The surface that the binder covered on its target, an HdeA/HdeB family protein from Acetobacter orientalis, was a mostly helical stretch in which charged and polar side chains lay among hydrophobic ones. Target and binder were modeled together, so every structure and binding outcome here is a prediction, not a measurement.

Target sequence: MSFFRKLLVFSLLVAPLTTAHASEIIGQGTTRCEKFLKLTELNDQVEDTFMNWAEGYVSGLAFDRSAHGVEVDASIFLFHYSYDKEKIRQFCQRSPQSSYKDAVHHTLLELLQDQGADIGKDEQFKLH

Starting design, a 63-residue minibinder: QRFNRGNLTPQERAEAMIFIINSVDEAAGEDGEEGEKAIDAMLAKIKDATDDELIEIARRFAQ

The two are predicted to dock like this:
């Protein structure tokens, strides 16, 4: 009991000092593209639900890069909602075994390169 | 008479469907063919499911 209580108290005391609130990397992002495509056929709101996840994921990446001194204009991700939605879907059609997260990540990289951004050799933007 | 469609909005139905499919996929693990069959069977089941049916299916996975 005391060991478990010590861990809980320590976690509470440390949690307010950490600014890192990582975007949820699990959830919709783990859905395989072929399942995503099938789900979008059943319900018109599925794509919007996934897109909300994608915006959070992209915003988290932009914040993390800014914290490490990499120049990324996060606003470019949000104003291209309609374009990103179509591009993500096209990636999933070409790569049905990939995860939705991978589709979002690839689409982000294409958008950044099209706008002339220097994505450098940052491991967070390397395709896998 | 109007149908009582239960308590789910279209977005809530979408969230339930996503949760159910991800739960089936997770339960199947890395068993490719059996996993795909289970997912396809669940997709067919939820395609025309009522709100009450979706809730019941989701409850079995959620605890």
């Amino acid at each position: 009991m005391s060991f478990f209580r010590k861990l809980l108290v320590f976690s509470l005391l440390v949690a307010p000092l950490t600014t890192a609130h990582a975007s949820e990397i699990i959830g919709q992002g783990t859905t395989r593209c072929e399942k995503f495509l099938k789900l979008t056929e059943l319900n018109d709101q599925v794509e919007d639900t996934f897109m909300n996840w994608a915006e959070g994921y992209v915003s988290g990446l932009a914040f993390d890069r800014s914290a490490h001194g990499v120049e990324v204009d996060a606003s470019i991700f949000l104003f291209h909602y309609s374009y990103d939605k179509e591009k993500i879907r096209q990636f999933c059609q070409r790569s049905p075994q990939s995860s939705y997260k991978d589709a979002v990540h690839h689409t982000l990289l294409e958008l950044l390169q099209d706008q002339g951004a220097d994505i450098g050799k940052d491991e967070q933007f390397k395709l896998h | 008479q109007r149908f009582n469609r239960g308590n789910l909005t279209p977005q809530e139905r979408a969230e339930a469907m996503i949760f159910i499919i991800n739960s089936v996929d997770e339960a199947a693990g890395e068993d490719g063919e059996e996993g795909e069959k289970a997912i396809d069977a669940m997709l067919a089941k939820i395609k025309d499911a009522t709100d009450d049916e979706l809730i019941e299916i989701a409850r079995r996975f959620a605890q």

The starting design had no well-defined pose on the target and served as the initial running best. Every mutant was made from the running best and compared with it.

Q11S, in the binder's first helix, left predicted binding about the same and was not kept. Ser11 only grazed the target's Gln45 and Thr49.

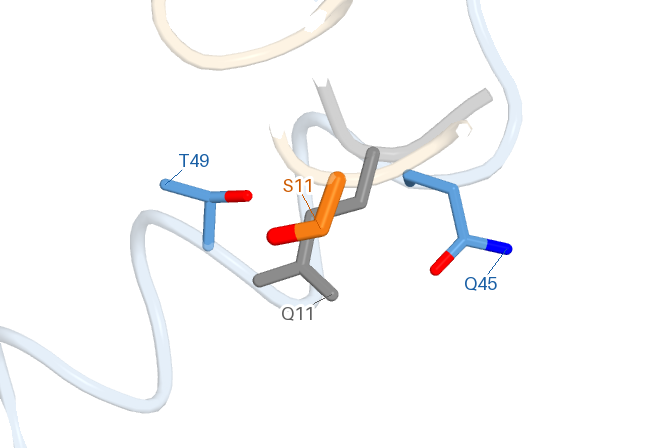
Q11S near the target's Gln45 and Thr49, with the old side chain gray, the new one orange and target residues blue. In every panel, a dashed line is a polar contact in that particular model; only those that persist from model to model count as bonds in the text.

E36K, in the second helix, also gave a comparable predicted binder and was set aside. The charge was reversed, but Lys36 found no lasting partner on the target.

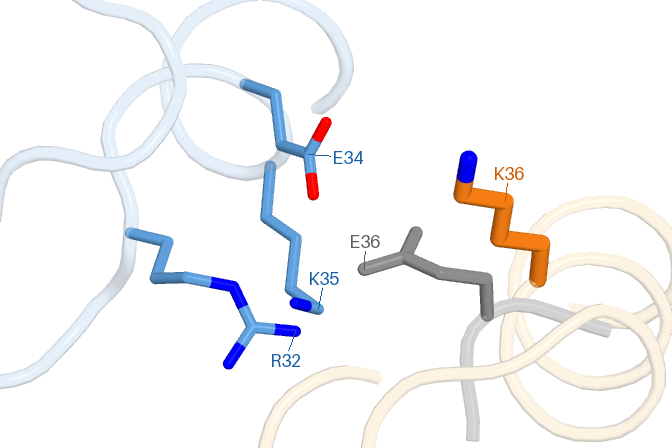
E36K with the target's Arg32, Glu34 and Lys35.

A14K was a poorer predicted binder. A long, charged side chain replaced a methyl group in the first helix, but neither version had a reliable pose to explain the loss.

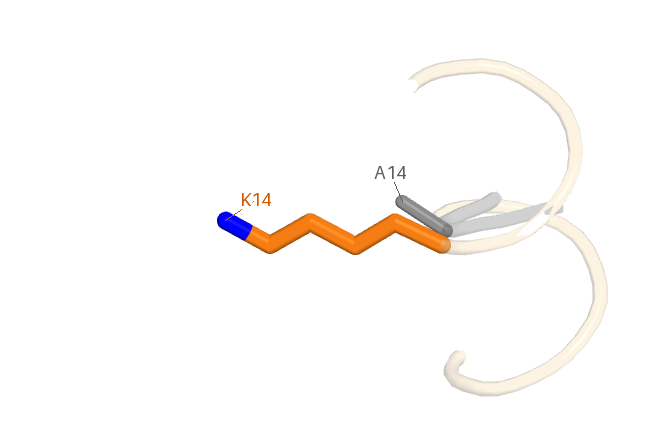
A14K, with the old binder laid onto the new pose and no target residue close enough to draw.

With E15K, predicted binding was essentially unchanged. This charge reversal in the first helix left the pose unsettled and was not retained.

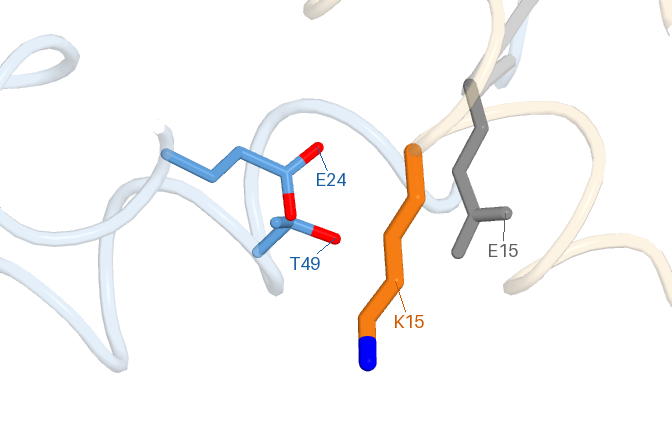
E15K with the target's Glu24 and Thr49.

Together, E15N, D25E, E36Q and I46V made a poorer predicted binder. They removed two negative charges, lengthened an acid and shortened a hydrophobic side chain, but without a dependable pose no cause could be assigned.

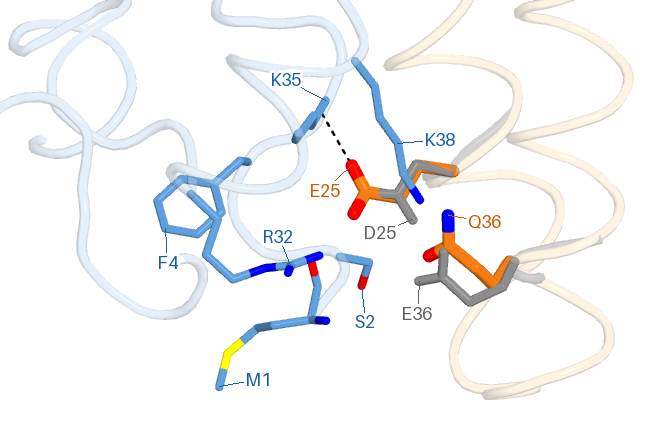
D25E and E36Q, old binder laid onto the new pose, with target residues including Arg32, Lys35 and Lys38.

The mutant carrying P10Y, M17V, E36L and L43F was likewise a poorer predicted binder. New aromatic and aliphatic side chains across the first two helices did not settle it on the target.

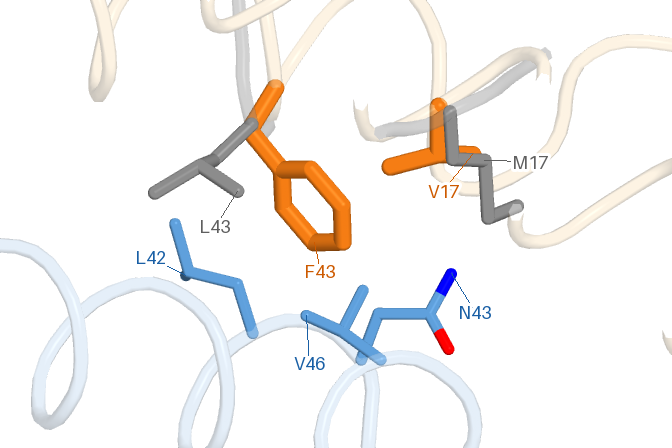
L43F and M17V, old binder laid onto the new pose, with the target's Leu42, Asn43 and Val46.

I21E made little difference to predicted binding and was dropped. It put an acid in place of a hydrophobic residue in the first helix, and the pose stayed uncertain.

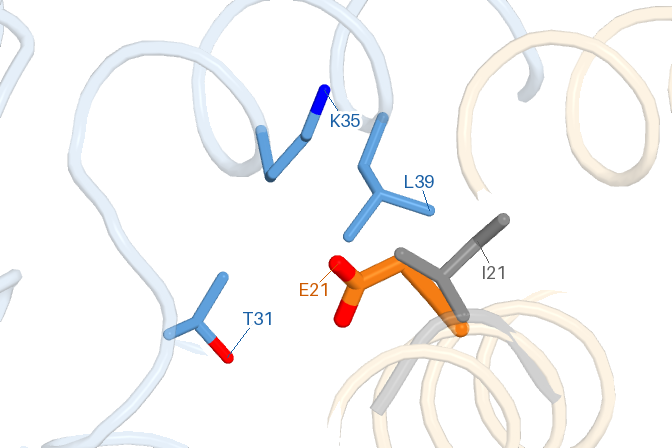
I21E with the target's Thr31, Lys35 and Leu39.

A14F gave a poorer predicted binder, again with no trustworthy pose. Since both lysine and phenylalanine had fared worse than alanine, size may have mattered more than charge here.

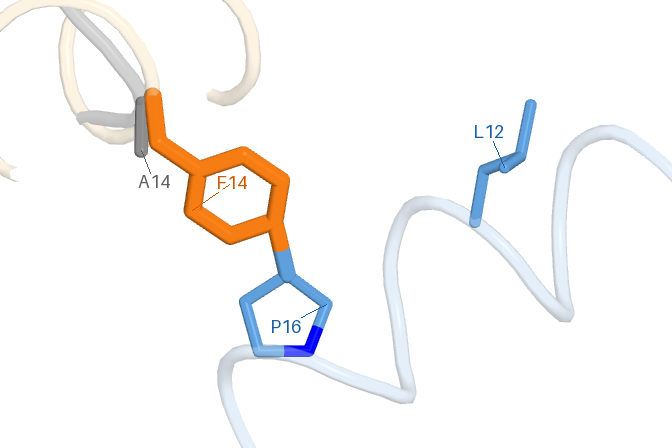
A14F, old binder laid onto the new pose, with the target's Leu12 and Pro16.

Combining A27K, I39Q, K45R and A62E produced a better predicted binder, and all four were carried into the new running best. The binder now had a defined pose. Its Gln39, in the second helix, lay against the target's Lys35 and hydrogen-bonded to it, which isoleucine's side chain cannot do. The other three new residues made no consistent target contact, though the gain could not be credited to any one substitution.

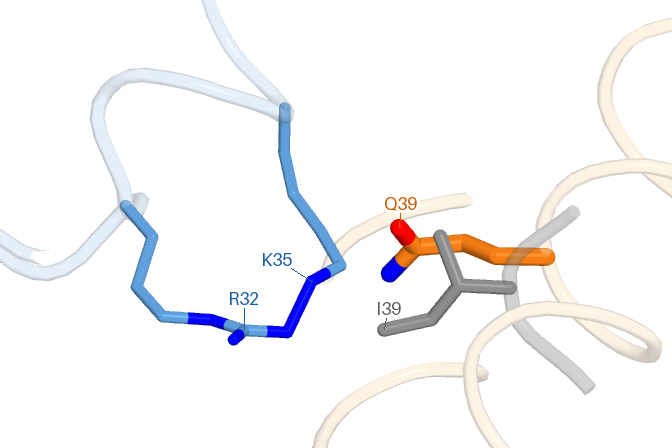
I39Q with the target's Arg32 and Lys35.

R5K, R13E, E36K and D40K together yielded a much poorer predicted binder, and the pose was lost. The binder's Arg5 had been clear of the target, and its Arg13 had only brushed the target's Asn43. Its Glu36 and Asp40, however, had both formed salt bridges with the target's Lys38, although Glu36 also sat near the like-charged target Glu34. Turning both acids into lysines plausibly replaced attraction to Lys38 with repulsion.

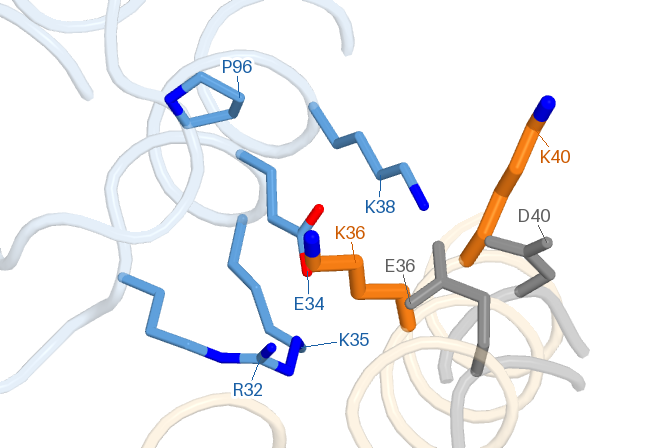
E36K and D40K, laid onto the earlier design's pose, with target residues including Glu34, Lys35 and Lys38.

The set R13P, I18F, N22H and E36D was also a far poorer predicted binder, with no stable placement. In the running best, Ile18 had nestled against the target's Val46, Thr49 and Phe50, and Asn22 had hydrogen-bonded to the target's Thr31. Rings may have fitted badly at either position, proline could have distorted the first helix, and the shorter Asp36 might not have reached the target's Lys38. These effects could not be separated.

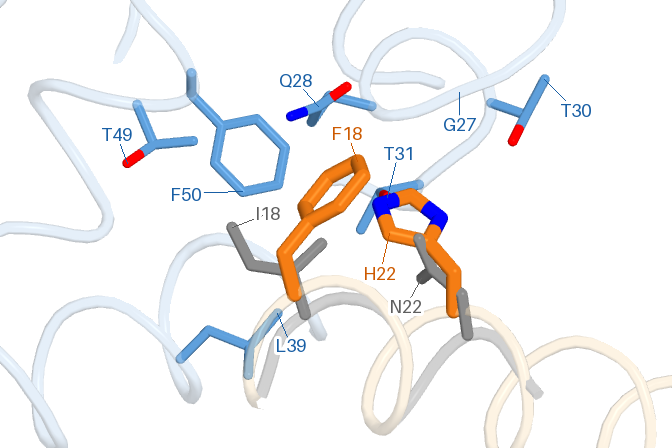
I18F and N22H, laid onto the earlier design's pose, with target residues including Thr31, Leu39, Thr49 and Phe50.

M17Q alone gave a better predicted binder and became the running best. Like methionine before it, Gln17 rested on the target's Leu42 from the first helix. The pose shifted, and the binder's Asn22 traded its hydrogen bond with the target's Thr31 for one with Lys35. A side chain of similar length with a polar tip may have suited the edge of the hydrophobic patch, but the contacts did not clearly explain the gain.

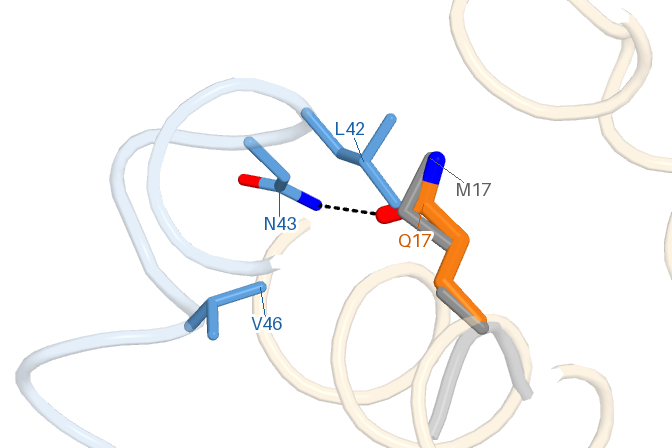
M17Q, old binder laid onto the new pose, with the target's Leu42, Asn43 and Val46.

A much poorer predicted binder came from F3N, I18Q, N22Q and I55Q, and no clear pose remained. The binder's Phe3 and Ile55 had made no regular target contact, though polar replacements could have weakened its fold. Gln18 put an amide where isoleucine had met the target's Val46, Thr49 and Phe50, and the longer Gln22 may have disturbed the hydrogen bond to the target's Lys35.

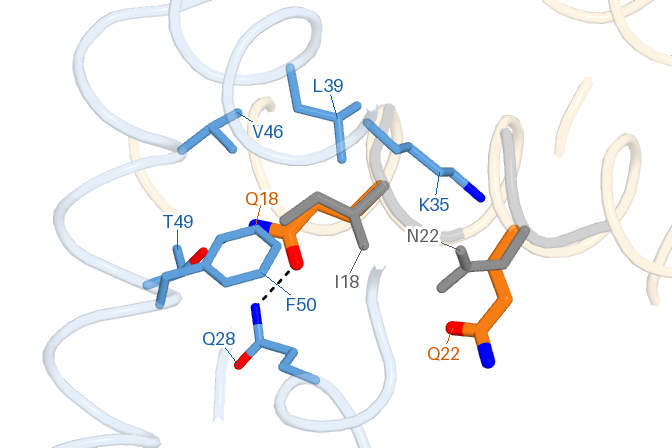
I18Q and N22Q with target residues including Lys35, Val46, Thr49 and Phe50.

I18Y by itself was a far poorer predicted binder. The packing against the target's Val46, Thr49 and Phe50 disappeared along with the pose. Together with the phenylalanine and glutamine mutants, which carried other substitutions, this suggested a site suited to a compact, nonpolar side chain.

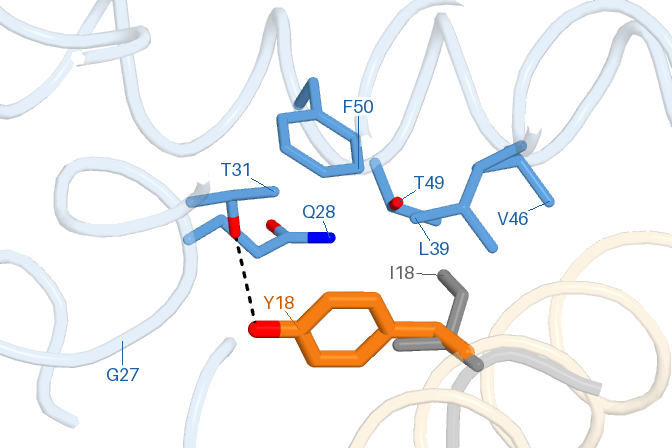
I18Y with target residues including Leu39, Val46, Thr49 and Phe50.

On this background, E36K was a much better predicted binder and took over as the running best. Where Glu36 had faced the like charge of the target's Glu34, Lys36 formed a salt bridge with it, despite lying near the target's positive Arg32. The pose shifted, and the binder's loop residues Glu30 and Asp31 gained salt bridges with the target's Lys35 and Arg32, respectively. The binder's Ile21 and Gln39 stopped packing on Lys35, and Gln39 gained a hydrogen bond to the target's Lys38.

The same substitution had been neutral in the starting design, perhaps because there was no settled interface to improve. It had also been part of a much poorer predicted binder, but that mutant lacked Gln17 and carried three other substitutions, including D40K.

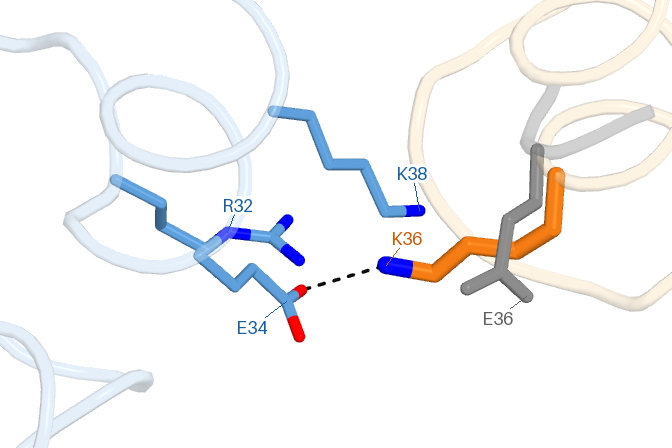
E36K with the target's Arg32, Glu34 and Lys38.

R13Q, A28Y, E30S and D40K made a poorer predicted binder, so the running best stood. Gln13 skimmed the target's Asn43 as arginine had, and binder position 28 stayed out of contact. Ser30 and Lys40 lost the salt bridges to the target's Lys35 and Lys38, respectively, the likeliest reason for the decline.

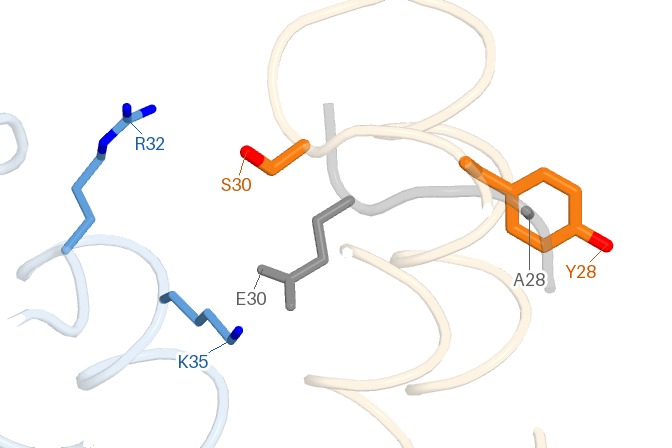
E30S and A28Y with the target's Arg32 and Lys35.

The best design overall carried M17Q, A27K, E36K, I39Q, K45R and A62E. It was a far better predicted binder than the start, with a confidently modeled interface.

Final sequence: QRFNRGNLTPQERAEAQIFIINSVDEKAGEDGEEGKKAQDAMLARIKDATDDELIEIARRFEQ

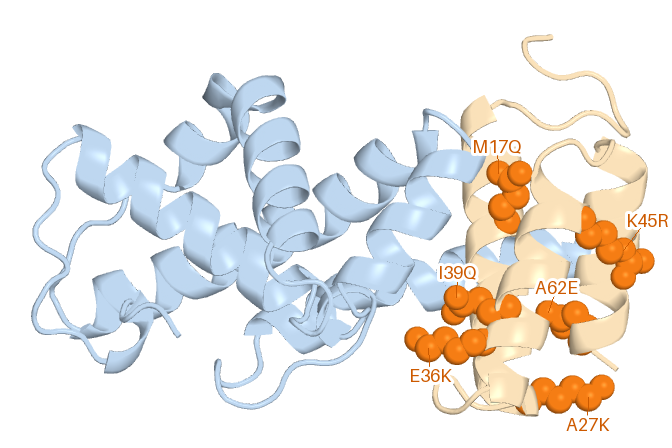
The whole final complex, with the target pale blue, the binder pale orange and side chains that differ from the start as orange spheres.

The predictions favored close-fitting nonpolar contacts over the target's hydrophobic patch. From the binder's first helix, Ile18 covered the target's Val46, Thr49 and Phe50, the small Ala14 lay against Gln45 and Val46, and Ile21 met Leu39. From its second helix, Leu43, Ile46 and Lys47 packed on the target's Leu42. Amides suited the rim: the binder's Gln17 rested on the target's Leu42 while hydrogen-bonding to Asn43, and its Gln11, Asn22 and Gln39 bonded to the target's Thr49, Lys35 and Lys38, respectively.

Beside that patch, the predictions favored charges matched residue by residue. Acids at binder positions 25 and 30 paired with the target's Lys35, one at 31 with Arg32 and one at 40 with Lys38, while lysine at 36 answered the target's Glu34 once the pose was established. They disfavored large side chains at binder position 14 and tyrosine at 18. On the less direct evidence of combined substitutions, other aromatic or polar residues at 18 and the loss of the acids at 30 and 40 were also best avoided.